# Fitting a helical minibinder to a winged helix-turn-helix regulator

A surface that mixes hydrocarbon with charge poses a problem for any binder. Covering nonpolar side chains is favorable, but covering polar groups strips away water whose hydrogen bonds must be replaced. The target here, a winged helix-turn-helix transcriptional regulator from Alphaproteobacteria, presents such a surface.

Target sequence: MTALYDEALAPIGVTVAQFSLLRHVQRMAPVSLSDLATSMGLDRSTVGRNTKLLERTKLLATIPGEDLRESTVVLTKRGARALAEGAPLWEQAQARIGAVLGEDGKRSLKRLMTAV

The binder is a 93-residue minibinder with two helices.

Starting sequence: EEEEEEEEEEERERISVAIAMLRIIMDILRRILRELKSELREVRRRMAANAGDEEAEDEDAERELELQIQIAQIEQLLSMLRSIIRELRRRAQ

Here is the predicted structure of the unmutated complex.
Amino acid sequence: MTALYDEALAPIGVTVAQFSLLRHVQRMAPVSLSDLATSMGLDRSTVGRNTKLLERTKLLATIPGEDLRESTVVLTKRGARALAEGAPLWEQAQARIGAVLGEDGKRSLKRLMTAV
Amino acid sequence: EEEEEEEEEEERERISVAIAMLRIIMDILRRILRELKSELREVRRRMAANAGDEEAEDEDAERELELQIQIAQIEQLLSMLRSIIRELRRRAQ
């Protein structure tokens, strides 16, 4: 699964996990590392390390928070473009996964969930 | 009356099969979860050992994020499956 998504996102230069992190930042910015990690159900240290990495590649930036005592994370213009370009590639990867599962497999899962 | 009893028995059988299938899926997911958590511990140990090697640290940080997202997704799926099984058991009573 991850390999299909990473292949589709290769033109953007981010992993599927980093794309997901960027999507959360887009929805929540300006956002602290703590709030971002809580929202994703991840450890703050993991988010912090990847935020630094994405900041070095200029997809994210750190700015002063609302109270100016706290640093928060925002998207850069490049980060917003990466998300916009990646969205259709993400959708194409979802469609390919659906095709691999087949309509019978999807129907069987739906029948199981509704058989009761 | 006989027809109604047959329909109730058929529904209970379908529910029983559904629960059995869901439990099998959950067991597979639990095994995958254990493997992912084990790899996460190794990645973190490796990052502590390789402090100062920026390229190695970046690769490990990327893998760490991937693992944590996968773990969170599997834990959420397990929680949903437990709720579904609970409801199916309620219906079978």

Every structure and binding outcome below is computed, and none is measured. Each step makes substitutions in the reference, the best design so far, beginning with the starting sequence. Because the substitutions come in groups, explanations are inferences. Target residues are labelled as such; all others belong to the binder.

## Step 1: Ala18→Asn, Glu62→Phe, Gln68→Met

This variant's predicted binding is severely impaired, and the model cannot place it with confidence. In the reference, Ala18 in helix 1 has no stable contact. In helix 2, Glu62 hydrogen-bonds to target Gln18, and Gln68 to target Asp43 and Thr46. Phenylalanine and methionine cannot reproduce those bonds, which may leave polar groups unsatisfied.

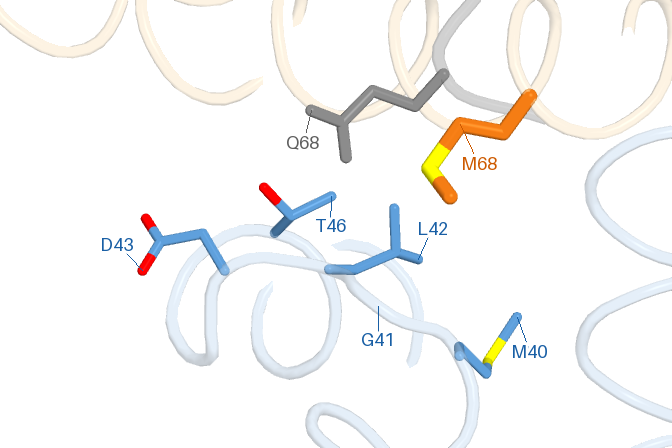
Gln68→Met near target Asp43 and Thr46, with the old side chain gray, the new one orange and target residues blue. Only one of the repeated predictions is pictured each time, with dashes for its possible hydrogen bonds; a bond that most other predictions lack is treated as absent in the text.

## Step 2: Leu65→Gln, Gln68→Arg, Leu88→Phe

After these substitutions, the binder is expected to lose much of its affinity, and its position becomes uncertain. Leu65, in helix 2, normally nestles among target Ala17, Gln18, Leu21, Thr46 and Asn50, where a polar amide may be costly to bury. Arg68 and Phe88 also add bulk, the latter where leucine meets target Val116.

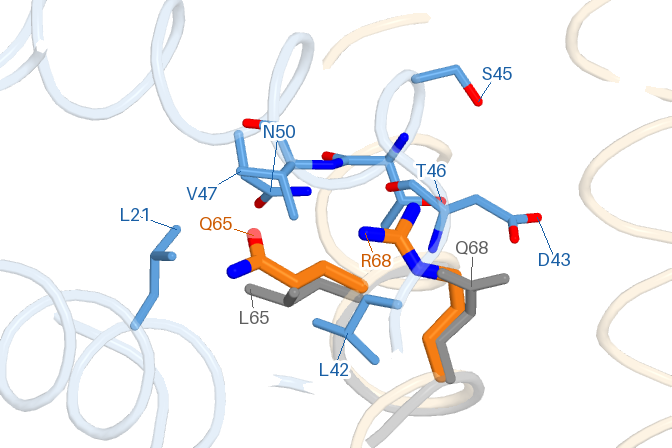
Leu65→Gln and Gln68→Arg, overlaid on the reference pose, near target Leu21, Asp43, Thr46 and Asn50.

## Step 3: Ile28→Gly, Leu77→Phe, Met80→Phe

These substitutions improve predicted affinity. None of the original residues holds a steady contact, nor does Gly28 in helix 1. In helix 2, however, Phe77 reaches target Leu101 and Lys106, and Phe80 reaches target Lys106 and Leu109. The rings plausibly help by covering leucines and the hydrocarbon stem of lysine.

Nearby, Leu22 gains target Met113 and Ile84 gains target Lys110, while Met21 leaves target Leu112. This variant becomes the reference.

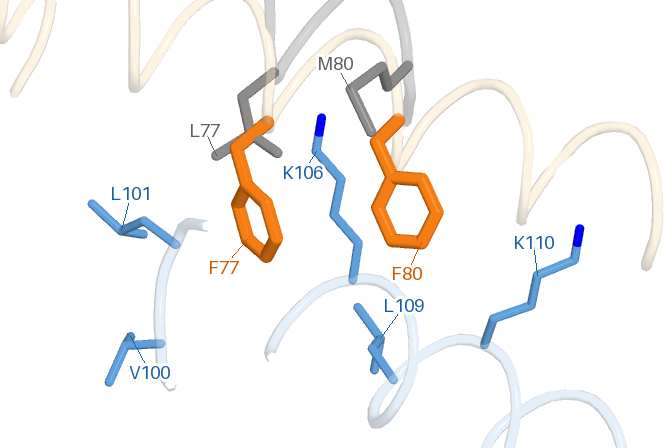
Leu77→Phe and Met80→Phe with target Leu101, Lys106 and Leu109.

## Step 4: Ala61→Ser, Leu65→Ser, Ala72→Gln

By the model's reckoning, this variant binds far more weakly than the reference, with no reliable arrangement. Serine is too small and polar to fill the space Leu65 occupies. The other substitutions add polarity where Ala61 rests on target Arg49 and Ala72 grazes target Met40 and Gly41.

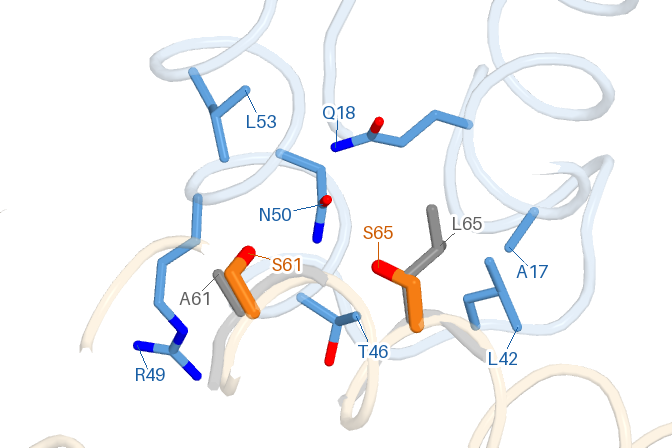
Leu65→Ser and Ala61→Ser, overlaid on the reference pose, near target Ala17, Thr46, Arg49 and Asn50.

## Step 5: Gln68→Glu, Gln73→Arg, Leu81→Gln

Here the prediction is weaker binding. Glu68 keeps hydrogen bonds to target Thr46 and the backbone of target Asp43, but brings negative charge near that aspartate. Arg73 and Gln81 lose their predecessors' glancing contacts with target Leu101 and Leu109, respectively. The binder shifts, pulling Phe77 and Leu22 from their partners, and this lost packing may explain the decline.

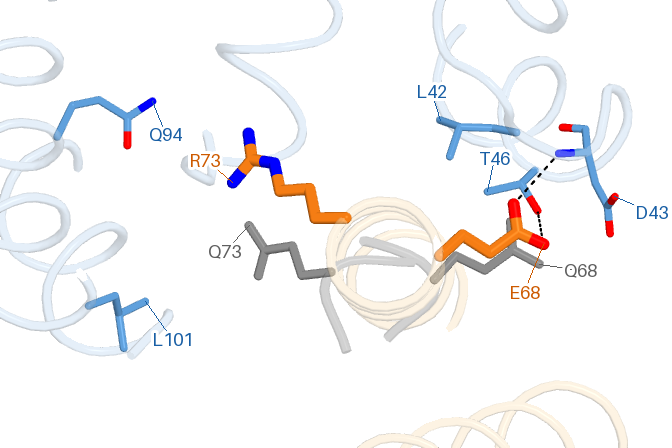
Gln68→Glu and Gln73→Arg with target Asp43, Thr46, Gln94 and Leu101.

## Step 6: Arg14→Leu, Glu62→Val, Phe77→Met

This variant looks like a setback for predicted binding. Leu14 loses arginine's contact with target Val116, and the short Val62 only skims target Gln18 and Leu53, against which glutamate packs. Met77 does not hold target Leu101 or Lys106. Phe80 also loses its partners and Ile84 leaves target Lys110, suggesting that neighboring contacts depend on one another.

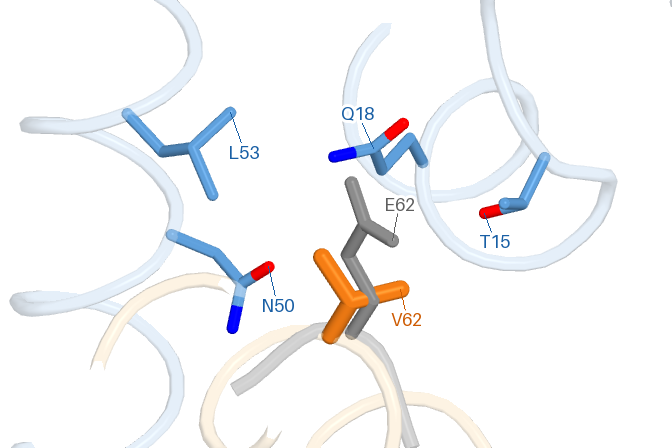
Glu62→Val with target Thr15, Gln18, Asn50 and Leu53.

## Step 7: Arg14→Glu, Glu64→Lys, Glu66→Asn

In modelled binding, this variant is greatly impaired, and no trustworthy complex emerges. Glu64 normally forms a salt bridge with target Arg49 and a hydrogen bond with target Thr46, so lysine probably turns attraction into repulsion. Glu14 alters the contact with target Val116. Asn66 removes a like charge near target Asp6, but any relief is insufficient.

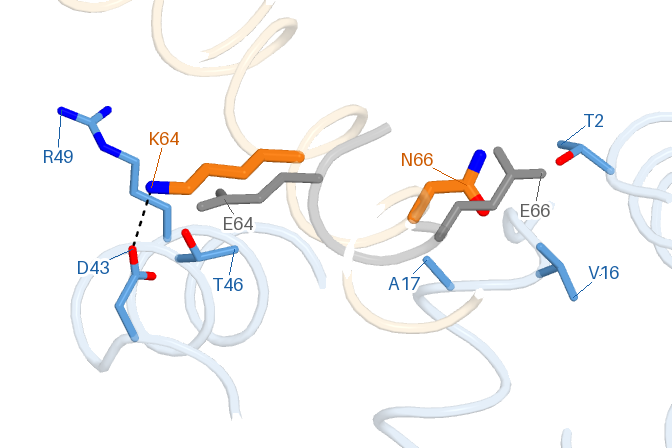
Glu66→Asn and Glu64→Lys near target Thr2, Thr46 and Arg49.

## Step 8: Leu65→Pro, Glu66→Lys, Phe80→Gln

With these substitutions, the binder shows a large predicted loss of affinity and cannot be positioned reliably. Proline removes the leucine's packing and, lacking a backbone NH, tends to disrupt helices. Gln80 removes the ring against target Lys106 and Leu109. Lys66 could complement target Asp6, but its effect cannot be separated from theirs.

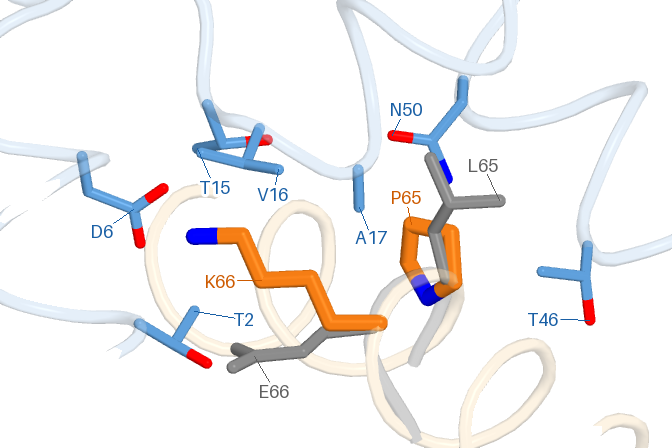
Leu65→Pro and Glu66→Lys, overlaid on the reference pose, near target Asp6, Ala17, Thr46 and Asn50.

## Step 9: Arg44→Gln, Gln68→Val, Phe80→Leu

These substitutions sharply weaken predicted affinity, leaving the binding arrangement unresolved. In the reference, Arg44 of helix 1 forms a salt bridge with target Asp43 and hydrogen-bonds to target Thr46, the same residues Gln68 engages. Gln44 lacks the charge and Val68 the amide, so this network is probably undermined from both helices. Leu80 also offers less surface than phenylalanine.

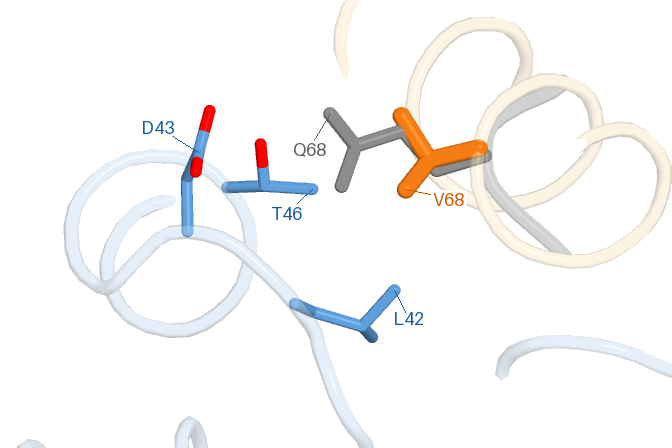
Gln68→Val near target Leu42, Asp43 and Thr46.

## Step 10: Ala18→Phe, Leu65→Gln, Gln68→Asp

The model rates this variant a much weaker binder and finds no dependable placement. Gln65 again makes a leucine site polar. Asp68 is shorter than glutamine and shares the charge of target Asp43, while Phe18 may crowd target Val116, which Ala18 touches in the current reference.

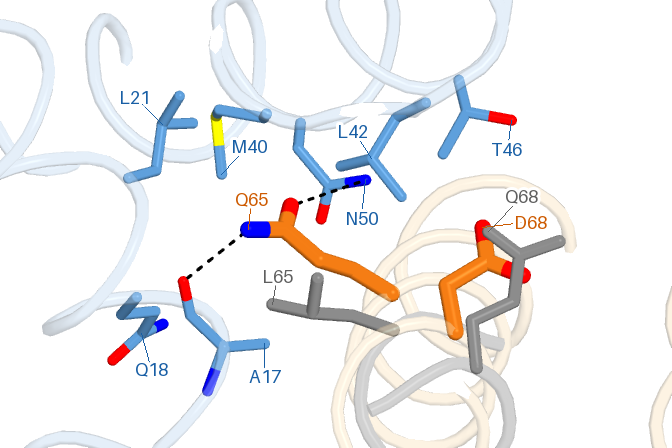
Leu65→Gln and Gln68→Asp near target Ala17, Leu21, Thr46 and Asn50.

## Step 11: Ala61→Thr, Glu62→Arg, Ile84→Leu

The prediction for this combination is stronger binding. Thr61 keeps alanine's contact with target Arg49 and its backbone hydrogen bond to target Asn50, while adding packing against target Asn50 and Leu53. Arg62 retains target Gln18 and exchanges target Leu53 for Thr15. Leu84 adds target Leu109 to its existing partners, target Lys110 and Met113.

Closer fit at several places is a plausible explanation. This variant becomes the reference.

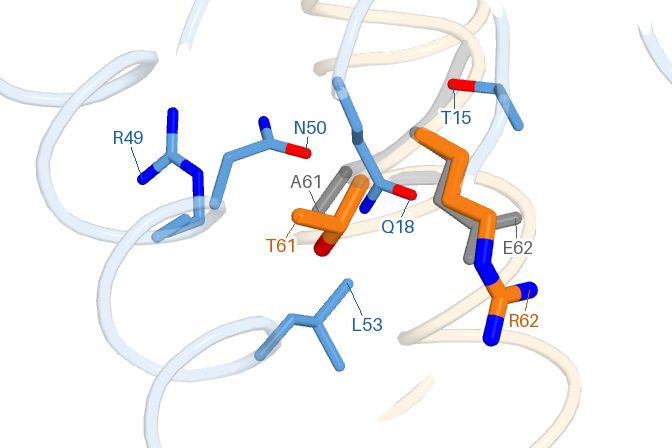
Glu62→Arg and Ala61→Thr with target Thr15, Gln18, Arg49, Asn50 and Leu53.

## Step 12: Met47→Phe, Gln73→Lys, Leu84→Phe

In the model, this variant loses ground. Phe47 merely preserves methionine's contact with target Arg49, and Lys73 loses a light touch on target Ile97. Phe84 no longer reaches target Leu109, nor does Phe80, so the added ring may fit poorly. Glu66 picks up target Thr2, but Arg44 loses its hydrogen bond to target Thr46.

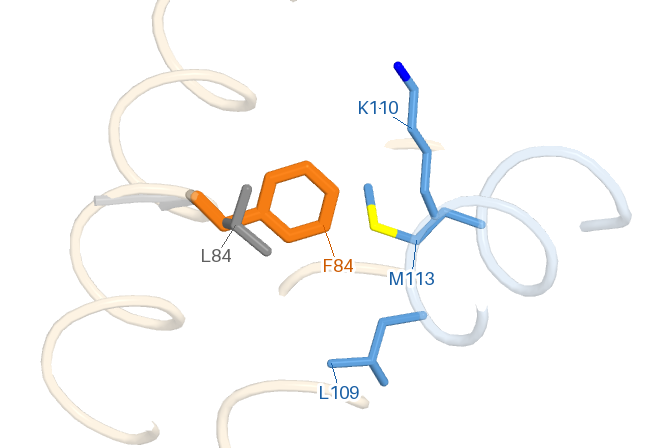
Leu84→Phe with target Leu109, Lys110 and Met113.

## Step 13: Ile69→Phe, Phe77→Val, Arg91→Val

Predicted binding is impaired in this variant. Phe69 keeps target Ala17 but trades target Leu42 for Ser20, and Val91 loses arginine's faint contacts with the target's C-terminus. Val77 makes no steady contact, and Phe80 disengages as in step 6, suggesting that the ring at 77 supports its neighbor. New hydrogen bonds from Glu66 to target Thr15 and the backbone of target Ala17 do not compensate.

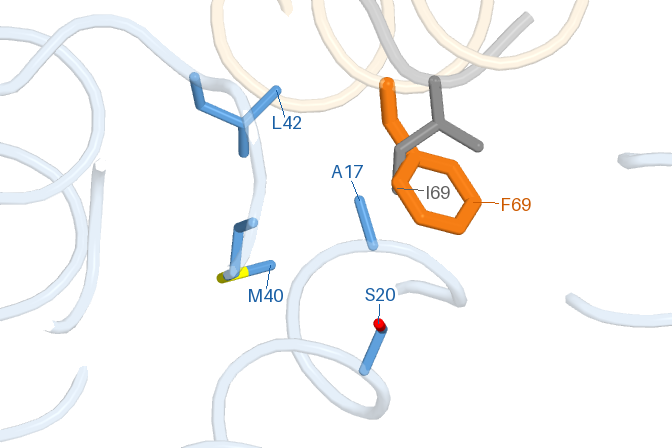
Ile69→Phe with target Ala17, Ser20, Met40 and Leu42.

## Step 14: Arg14→Ile, Arg62→His, Leu65→Gly

After these substitutions, expected affinity falls steeply and the binder's location is uncertain. Glycine removes the side chain at 65 and makes the helix more flexible, probably the largest disturbance. His62 also shortens the residue lying against target Thr15 and Gln18, whereas Ile14 replaces one that only brushes target Val116.

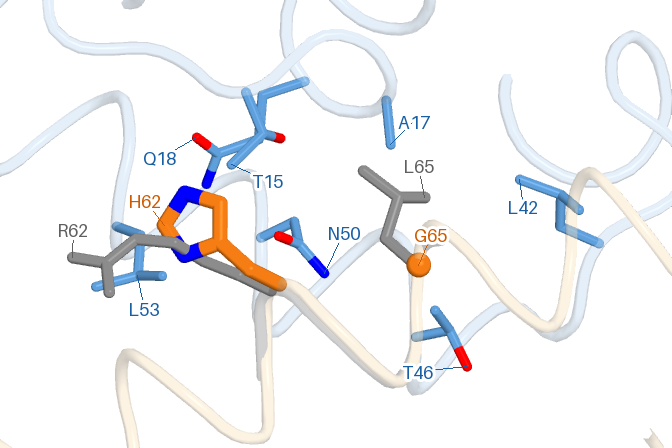
Leu65→Gly and Arg62→His, overlaid on the reference pose, near target Thr15, Ala17, Gln18 and Asn50.

## Step 15: Ile71→Met, Ala72→Val, Gln73→Arg

These substitutions raise predicted affinity. Position 71 stays out of contact, but Val72 settles against target Gly41, a loop residue whose lack of a side chain leaves room. Arg73 packs against target Ile97, which glutamine only grazes. Arginine makes no such contact in the shifted complex of step 5, so its value seems to depend on context. This variant becomes the reference.

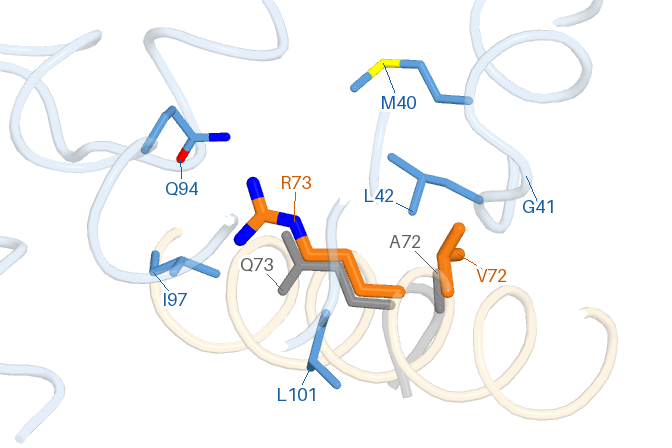
Ala72→Val and Gln73→Arg with target Met40, Gly41 and Ile97.

## Step 16: Met26→Gln, Asn50→His, Ile69→Met

By the model's estimate, this variant binds about as well as the reference. Binder positions 26 and 50, in helix 1, hold no steady contact before or after. Flexible Met69 keeps target Ala17 and Leu42 and adds target Ser20 and Met40, yet the broader contact brings no evident gain. The reference stands.

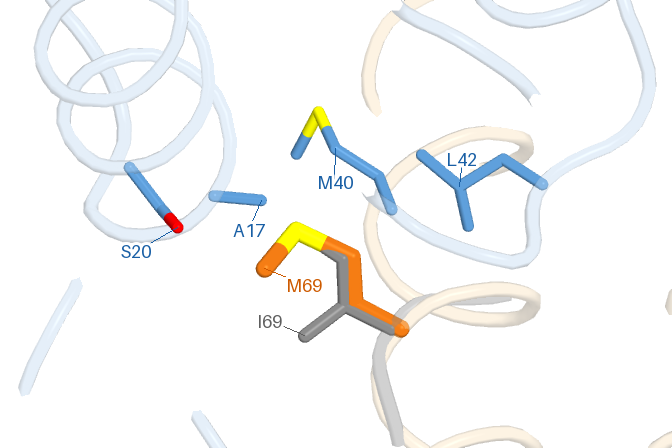
Ile69→Met with target Ala17, Ser20, Met40 and Leu42.

## Step 17: Gln68→Glu, Ile69→Met, Gln76→Asn

Here the prediction is little difference. Met69 again broadens its contacts, and Asn76 just brushes target Lys106. Glu68 still packs against target Asp43 and Thr46 but hydrogen-bonds only to the threonine. Keeping glutamine's shape and that bond may make the nearby like charge tolerable. The reference is retained.

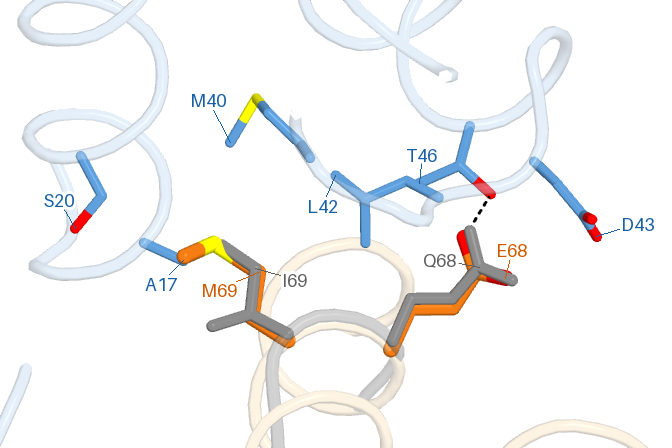
Gln68→Glu and Ile69→Met with target Ala17, Met40, Asp43 and Thr46.

## Step 18: Gln68→Glu, Glu75→Arg, Gln76→Asn

This variant looks roughly level with the reference in predicted binding. Positions 75 and 76 have no steady contacts, and Glu68 bonds to target Thr46 and the backbone of target Asp43. Arg91 gains a bond to the backbone of target Thr114, while Ala18 leaves target Val116 and Leu84 leaves target Leu109. Glu68 alone therefore seems unlikely to explain step 5. The reference stays.

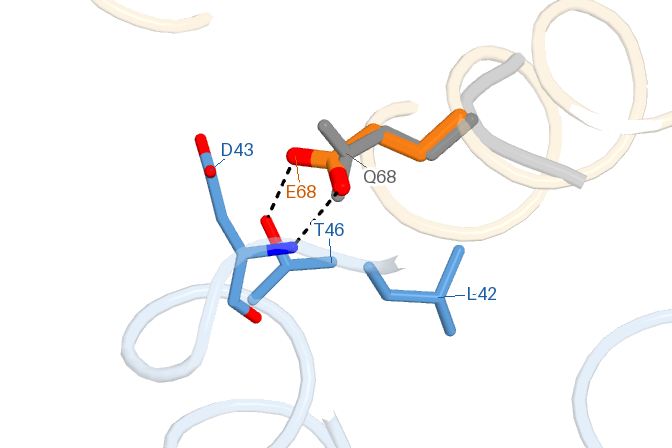
Gln68→Glu with target Leu42, Asp43 and Thr46.

## Step 19: Glu54→Asp, Arg62→Leu, Leu65→Val

Computed binding is severely impaired in this variant. The shorter Asp54 loses the salt bridge to target Arg56, Leu62 exchanges target Thr15 for Leu53, and Ala18 leaves target Val116. Val65 retains target Thr46 and Asn50 but no longer reaches target Ala17, Gln18 or Leu21. Position 65 thus appears to need reach as well as hydrophobicity.

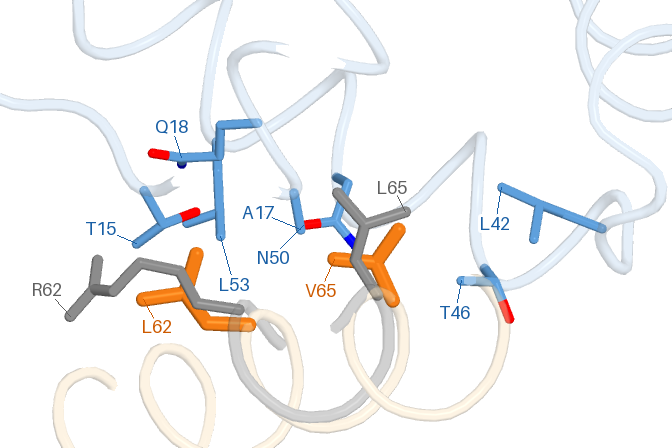
Leu65→Val and Arg62→Leu with target Ala17, Gln18, Thr46, Asn50 and Leu53.

## The final design

The best design is that of step 15, which also carries the substitutions of steps 3 and 11. It is predicted to bind far better than the starting design, with a confidently modelled interface.

Final sequence: EEEEEEEEEEERERISVAIAMLRIIMDGLRRILRELKSELREVRRRMAANAGDEEAEDEDTRRELELQIQMVRIEQFLSFLRSLIRELRRRAQ

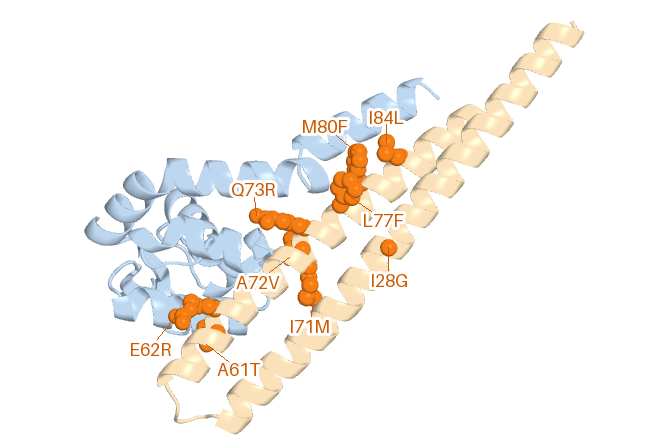
The final complex, with the target pale blue, the binder pale orange and side chains that differ from the start shown as orange spheres.

## What this target wants from a binder

The predictions favor an interface carried mainly by helix 2, with leucine at 65 reaching target Ala17, Gln18 and Leu21. Every replacement there accompanies a large predicted loss, though none is tested alone. Further along, they favor phenylalanines at 77 and 80 and leucine at 84, covering target Leu101, Lys106, Leu109 and Met113.

Around this packing, the favored designs keep complementary charges: Arg44 for target Asp43, Glu64 for target Arg49, and Glu54 and Asp58 for target Arg56. Position 68 suits a polar side chain of glutamine's length that bonds to target Thr46, with glutamate tolerated. Small branched residues at 61 and 72 and arginines at 62 and 73 fill out the fit, while 69 accepts isoleucine or methionine.

The predictions argue against small, polar or helix-breaking residues at 65, removing either aromatic ring, adding one at 84, and shortening or reversing the salt-bridge partners.